Interviewer: This site on a bacterial acyl-coenzyme A thioesterase, THEM4, combines a greasy, glycine-rich helix, an exposed strand edge and charged loops. How does a 71-residue minibinder satisfy all three?

The target is MESSFECRDDYEGYPGQLHGGVIAMLLDGVMTNCLFATGRVAVTAELGIRYLHPVRTNVPALVRARVERARTRLQIVVAELIQDGKVKARASAKFLEASKPRSPQAPKPKAPSVNG

The starting binder is MENLEELLEEFVKAFKELKKIVDKPPDPNEEVRIPSSVANALNKFFQELAKNGGEKELQELFDFIIKIALS

Predicted complex (target, then binder):
């Protein structure tokens, strides 16, 4: 899965550089979309990011992900952010796929405000 | 769709925590590990977006979220 992203200067952390949190969010988002586009439901067990080079604002970024390893309930997905033909950041995630919806132990009246 | 709005609120909270974790100079020899709670909050939102096929909307939505979270 690949996507182009506009690295607007509103997204900077250090001057002229895309914020590290934005980079992490982009890579995680592409990995999640890569996995869930196949209809799989999973939770993230592990997410790691390597920041190899500064990501420039105002330069388009190519963000891509692929399933590195797939087993019955474990998916390892990797992602890269590329600018000017160079890998600027790399991410790896482990997703644990539930064979059936394994709700987080029915939350006892802690009412996550995710639903009405 | 109402679910998406609540997931966005949790997403913004998680993104702010993510900022604290990754607020350091790049080090190519170091893997930055993201707590699973933070990653899952982000992923619940992304899962919902994937159901609705919102790839074009991601850029605009990111612009909105980032302006709120980085402001």
């Amino acid at each position: 899965m690949e996507s182009s992203f506009e690295c607007r200067d509103d997204y900077e952390g250090y001057p002229g550089q895309l914020h590290g949190g934005v980079i992490a969010m982009l890579l995680d988002g592409v990995m999640t979309n890569c996995l869930f586009a196949t209809g799989r439901v999973a939770v993230t067990a592990e997410l790691g990011i390597r920041y190899l080079h500064p990501v420039r604002t105002n330069v388009p970024a190519l963000v891509r992900a692929r399933v590195e390893r797939a087993r019955t309930r474990l998916q390892i997905v990797v992602a890269e952010l590329i600018q000017d033909g160079k890998v600027k950041a790399r991410a790896s995630a482990k997703f644990l796929e539930a064979s059936k919806p394994r709700s987080p132990q029915a939350p006892k009246p802690k009412a996550p405000s995710v639903n009405g | 769709m109402e679910n998406l709005e609540e997931l966005l609120e949790e997403f913004v909270k998680a993104f702010k925590e993510l900022k604290k974790i990754v607020d350091k100079p790049p080090d190519p020899n170091e893997e930055v590990r993201i707590p699973s709670s933070v990653a899952n909050a982000l992923n619940k939102f992304f899962q919902e977006l994937a159901k609705n096929g919102g790839e074009k909307e991601l850029q605009e939505l990111f612009d909105f979220i980032i302006k709120i979270a980085l402001s």

Designer: Its Phe11, Phe15, Phe46, Phe62 and Ile66 gather around the target's Met25. Its Val32 and Ile34 pair backbones with the target's Ile49 and Leu47, while its third helix meets the target's Arg8 and Tyr11. Every structure and binding effect here is computed, not measured. Each variant is built on and compared with the incumbent, the best design so far.

Interviewer: After F15Q and P28I, does the binder hold the target more or less avidly?

Designer: Less avidly, the model suggests. Phe15 covers the target's Gly21, Val22 and Met25, whereas glutamine reaches only Met25. Ile28 merely grazes the target's Leu52, where proline rested. Losing aromatic cover is a plausible cost, but either mutation could be responsible.

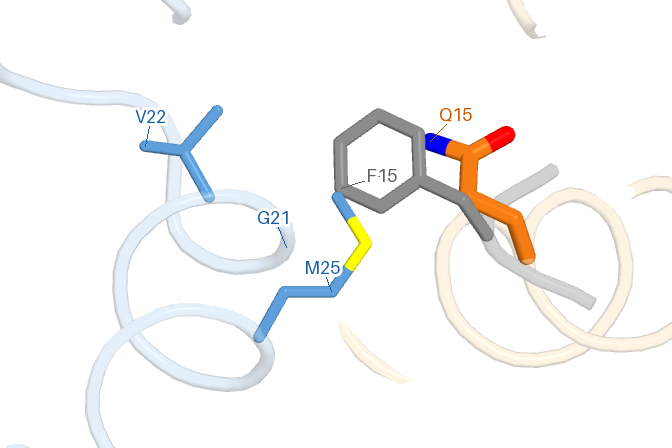
F15Q near the target's Gly21, Val22 and Met25, with the old side chain gray, the new one orange and target residues blue. The close-ups each come from a single predicted structure, whose polar contacts are dashed; the text counts only contacts that most of the models share.

Interviewer: Say what E10N does to the interaction.

Designer: Nothing notable; it is predicted to hold. Neither side chain keeps steady contact with the target, which may be why the charge is dispensable. Glu10 stays.

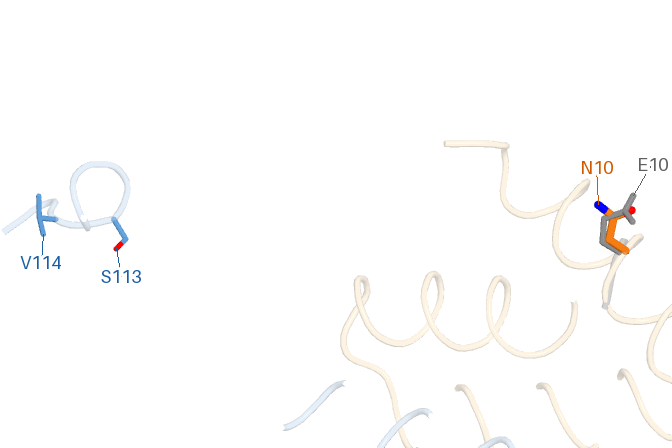
E10N with the target's Ser113 and Val114.

Interviewer: Does the Q59V variant improve binding?

Designer: No; predicted binding is neither better nor worse. Gln59 lies against the target's Phe5 and Glu6 and hydrogen-bonds to Tyr11 and the Glu6 backbone. Valine does none of this, so the contacts leave the tie unexplained. Gln59 stays.

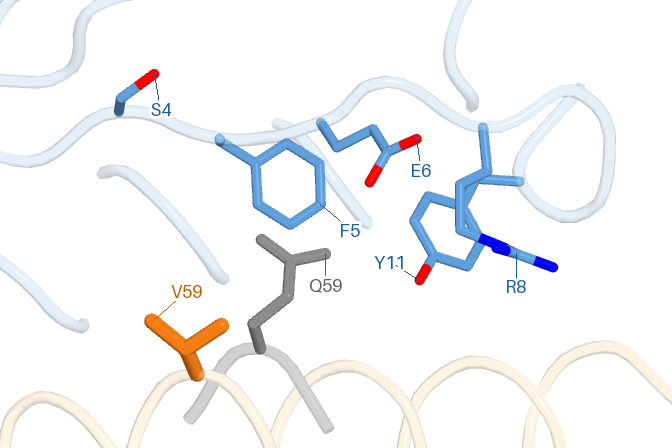
Q59V with the target's Phe5, Glu6 and Tyr11.

Interviewer: With E31S and Q47M, is binding more or less avid?

Designer: Apparently neither, by prediction. Ser31 gives up glutamate's packing on the target's Gly48 and Arg50. Met47 trades contact with the target's Phe36 and a hydrogen bond to its Ala42 backbone for packing on Thr32. The effects may be small or may cancel, and neither mutation is kept.

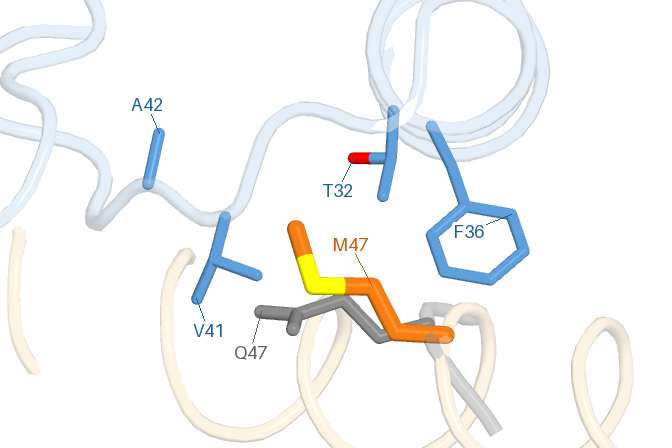
Q47M with the target's Thr32, Phe36 and Ala42.

Interviewer: What does K19L do to the interaction?

Designer: It tightens it in the model, and this variant becomes the incumbent. Lysine touches only the target's His19, while leucine also reaches Gly21. Glycine leaves the helix surface exposed, and a branched hydrocarbon probably covers it better than a flexible, charged chain.

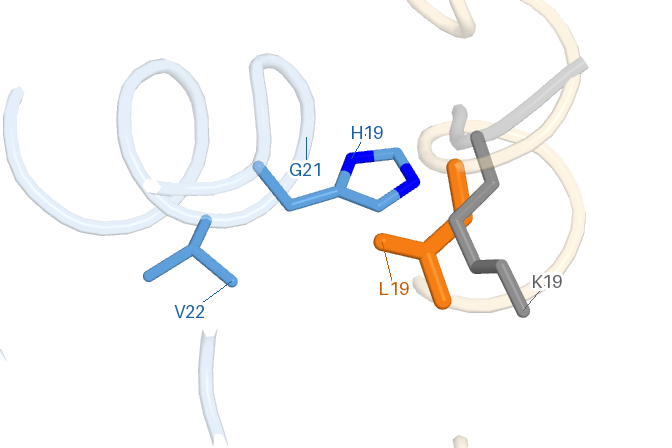
K19L with the target's His19, Gly21 and Val22.

Interviewer: Are P26G and Q47I an improvement?

Designer: No; computed binding is about level, so the incumbent stands. Gly26 loses proline's contact with the target's Tyr51, while Ile47 keeps the target's Phe36 and adds Thr32. A loss in the loop could be masking a gain on the helix.

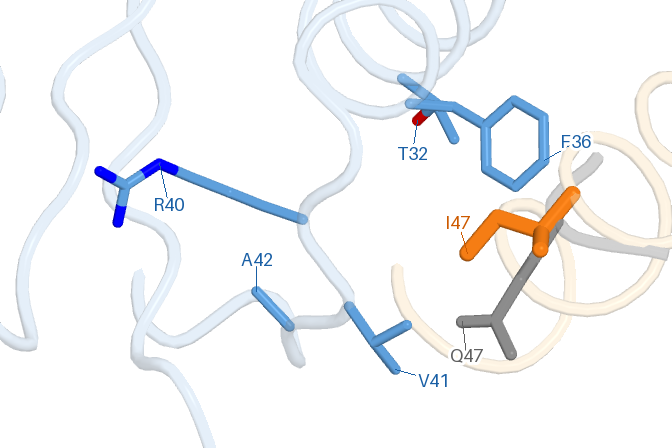
Q47I with the target's Thr32 and Phe36.

Interviewer: After Q59S, more avid or less?

Designer: Less, the prediction says. Serine loses glutamine's packing and hydrogen bonds around the target's Glu6 and Tyr11, and only brushes Ser3 and Ser4. Yet valine shed those bonds without penalty on the earlier incumbent, so they cannot be the whole explanation.

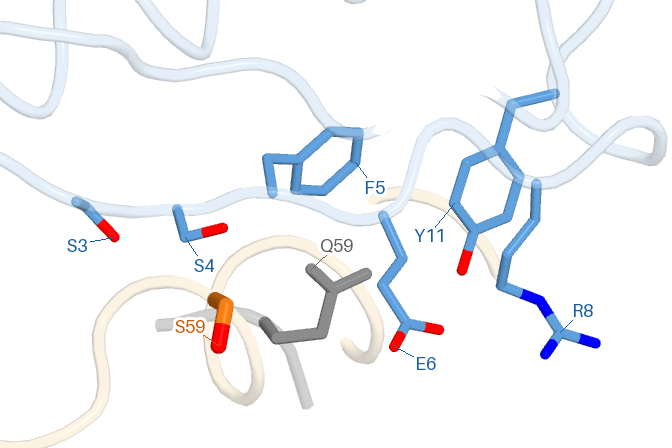
Q59S with the target's Ser3, Ser4, Glu6 and Tyr11.

Interviewer: Say what N43D and L58Y do together.

Designer: They are predicted to tighten the interaction, and both join the incumbent. Asn43 hydrogen-bonds to the target's Thr44; aspartate bonds to both Thr44 and Thr32, despite the like charge of the target's Asp28 nearby. A carboxylate is a good acceptor for threonine hydroxyls. Position 58 has no steady target contact before or after, but an indirect contribution remains possible.

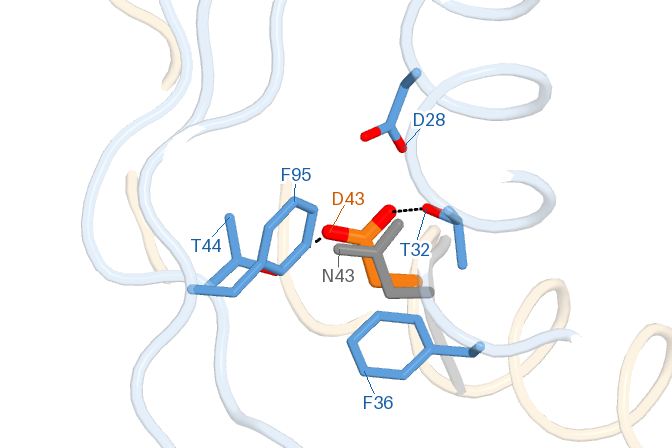
N43D with the target's Asp28, Thr32 and Thr44.

Interviewer: Is D63E an improvement?

Designer: No, a large predicted regression. Glutamate retains aspartate's salt bridge to the target's Arg8 and hydrogen bond to Tyr11. However, the binder's Gln59 loses its bond to Tyr11, and its Glu60 loses a salt bridge to Arg8. The extra methylene may unsettle the surrounding network.

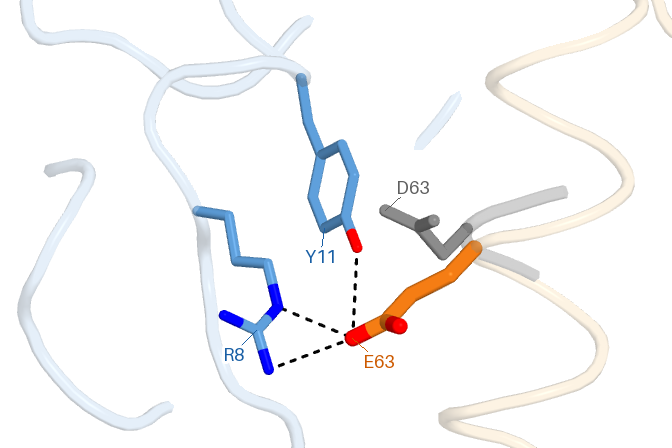
D63E with the target's Arg8 and Tyr11.

Interviewer: Do N40Q and Q47I make binding more or less avid?

Designer: More avid, the model indicates, and both are carried forward. Gln40 preserves the hydrogen bond to the target's Thr44 backbone and adds packing on Val43. Ile47 forfeits the bond to the target's Ala42 backbone but spans Thr32 and Phe36. Broader packing probably helps, though neither mutation appears alone.

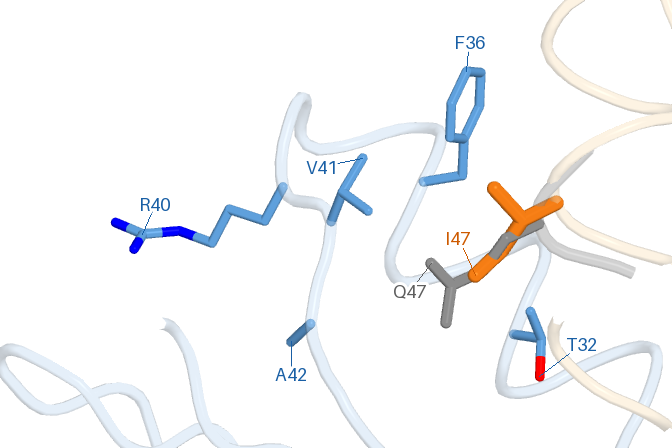
Q47I with the target's Thr32, Phe36 and Ala42.

Interviewer: What do E31Y and I66L do to the interaction?

Designer: They loosen it greatly in the prediction. Tyr31 keeps the target's Gly48 but loses Arg50, a natural neighbour for glutamate. Leu66 keeps the target's Tyr11 but loses Val22 and Met25, so isoleucine's branching may fit that patch better. The blame cannot be divided.

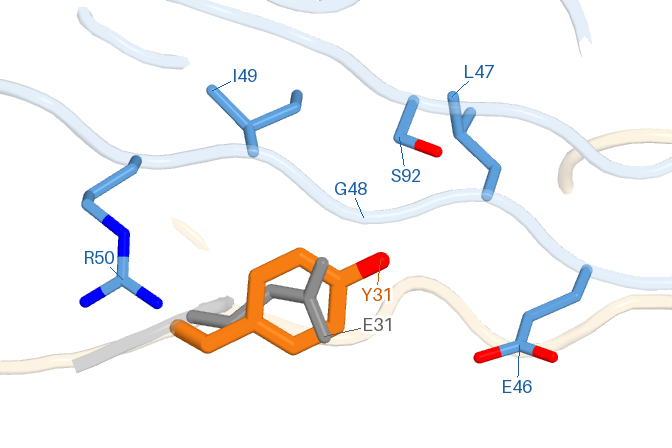
E31Y with the target's Gly48 and Arg50.

Interviewer: Does K51M improve binding?

Designer: No, a predicted regression. Both side chains lie on the target's Phe36, while the binder's Ala39 and Leu42 lose contacts elsewhere. Lysine's charge may suit the aromatic face or the surrounding water, but the contacts don't settle it.

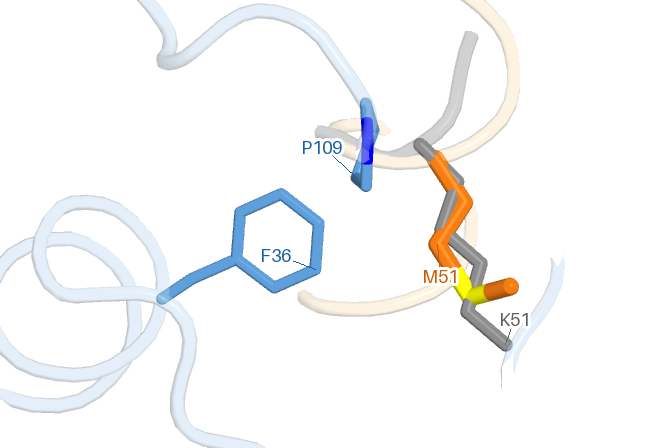
K51M with the target's Phe36 and Pro109.

Interviewer: With D63E on the present incumbent, is binding more or less avid?

Designer: Much less, as modelled. Here glutamate loses the salt bridge to the target's Arg8 and scarcely reaches Tyr11, and the binder's Gln59 lets go of the target's Glu6 backbone. The details differ from before, but both cases suggest that length matters even with charge conserved.

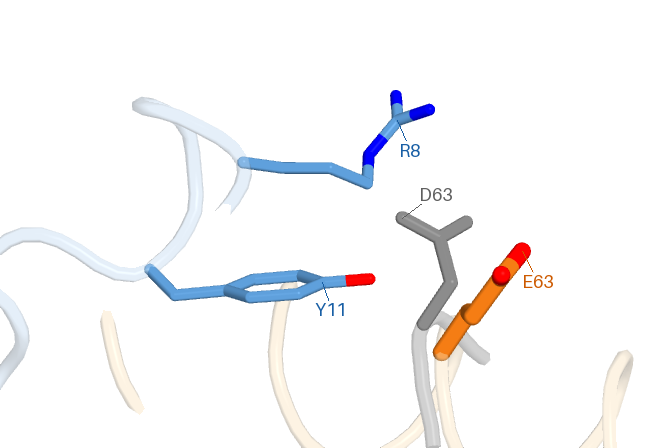
D63E with the target's Arg8 and Tyr11.

Interviewer: Say what E31Y does alongside D63E.

Designer: The pair sharply loosens the predicted interaction. Tyr31 again loses the target's Arg50, and Glu63 abandons the target's Arg8 and Tyr11 to sit near its like-charged Glu6. D63E is very costly alone, so this says little about tyrosine.

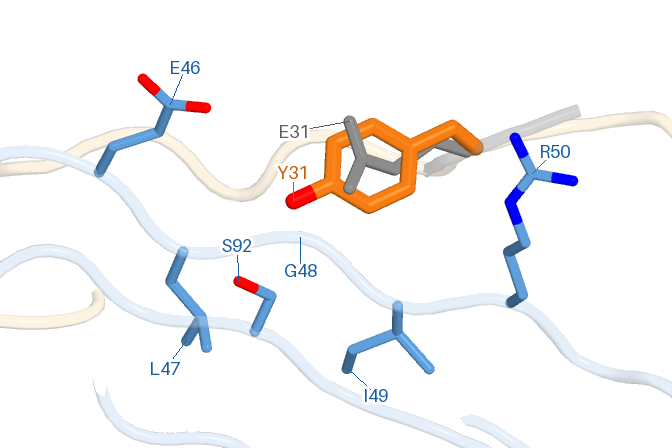
E31Y with the target's Gly48, Ile49 and Arg50.

Interviewer: Is the L7Y variant an improvement?

Designer: No, a computed regression. Neither residue steadily touches the target, so the interface offers no explanation. The larger ring might disturb the binder's own packing.

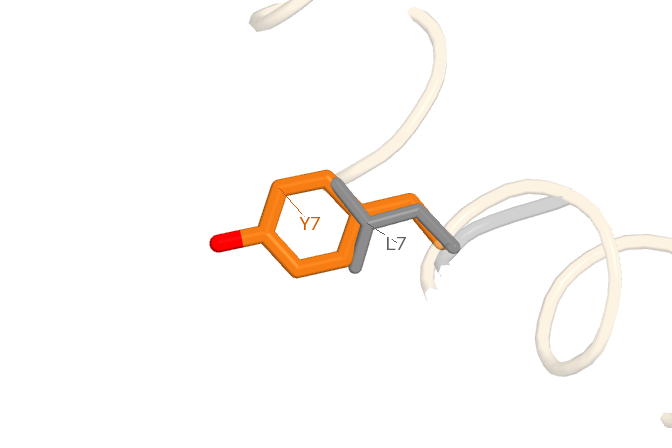
L7Y, with no target residue close enough to be drawn.

Interviewer: After L42F, more avid or less?

Designer: Less, by prediction. Phenylalanine keeps leucine's contact with the target's Asp28 and adds Met25. But the binder's Leu18 loses Met25, and its Gln40 stops packing on the target's Thr44. The ring may be displacing neighbours from an already filled surface.

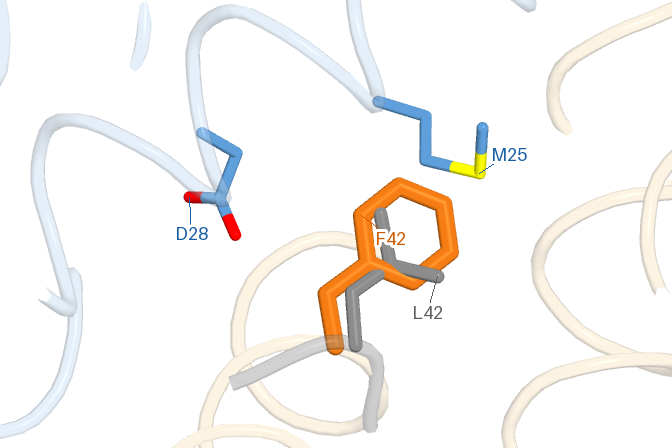
L42F with the target's Met25 and Asp28.

Interviewer: What do A50R and L70M do?

Designer: They loosen the modelled interaction. Arg50 keeps alanine's contact with the target's Phe36 and adds Ala37. Met70 settles on the target's Tyr11 and His19, where leucine only skims Asp10 and Tyr11. The binder's Leu42 loses the target's Asp28, but nothing clearly accounts for the decline.

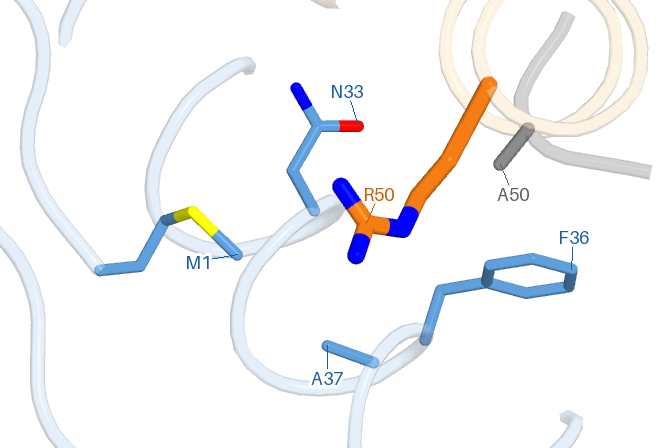
A50R with the target's Asn33, Phe36 and Ala37.

Interviewer: Does A50R alone improve binding?

Designer: No, a predicted regression. Here arginine leaves the target's Phe36 for Asn33. Since it fares worse whether or not it touches that ring, I infer that compact alanine lets the helix sit better.

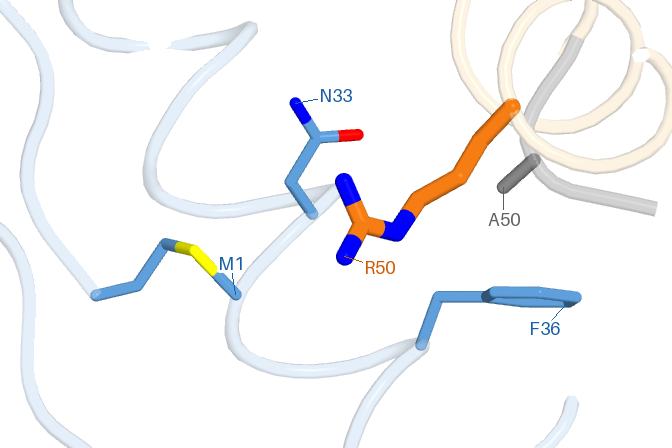
A50R with the target's Asn33 and Phe36.

Interviewer: With L19K and E30K, is binding more or less avid?

Designer: Far less, the model says. Lys19 keeps the target's His19 but gives up Gly21, reversing the earlier gain. Position 30 barely meets the target's Ile49 and Arg50 either way, though a positive charge near that arginine could add to the cost.

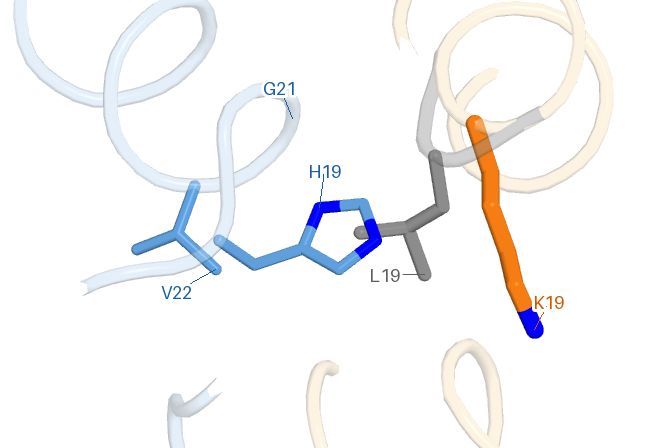
L19K with the target's His19, Gly21 and Val22.

Interviewer: Which design comes out best overall?

Designer: The incumbent carrying K19L, N40Q, N43D, Q47I and L58Y. Its modelled interface is confident, and it is predicted to bind far better than the start.

Its sequence is MENLEELLEEFVKAFKELLKIVDKPPDPNEEVRIPSSVAQALDKFFIELAKNGGEKEYQELFDFIIKIALS

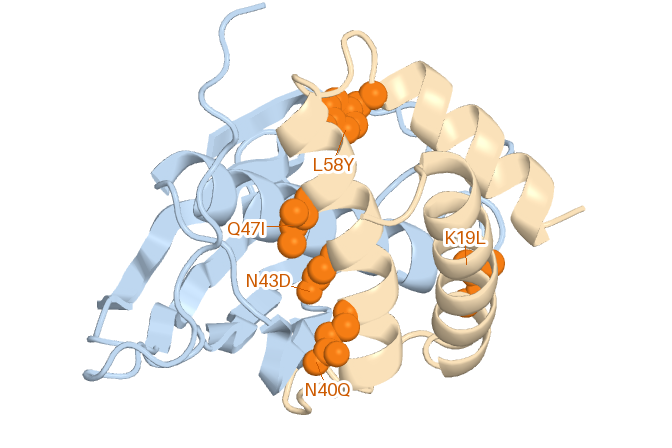
The whole final complex, with the target pale blue, the binder pale orange and side chains that differ from the start as orange spheres.

Interviewer: So what does this target want from a binder?

Designer: The predictions favor close-fitting nonpolar cover over the target's Gly21, Val22 and Met25, supplied by the binder's Phe11, Phe15, Leu18, Leu19, Phe62 and Ile66. Leucine at 19 is the clearest single gain. Along the target's strand, the best design retains backbone pairing through its Val32 and Ile34.

On the binder's second helix, the predictions favor Gln40 and Asp43 as hydrogen-bond partners around the target's Thr32 and Thr44, with Ile47, a small Ala50 and Lys51 against the target's Phe36. Gln40, Asp43 and Ile47 are supported only by paired mutations, as is Tyr58. On the third helix, they strongly favor the short Asp63 facing the target's Arg8 and Tyr11.

They disfavor glutamate at binder position 63, serine at 59, methionine at 51 and extra bulk at 7, 42 or 50. Additional contacts seem to pay only when the neighbouring ones stay well seated.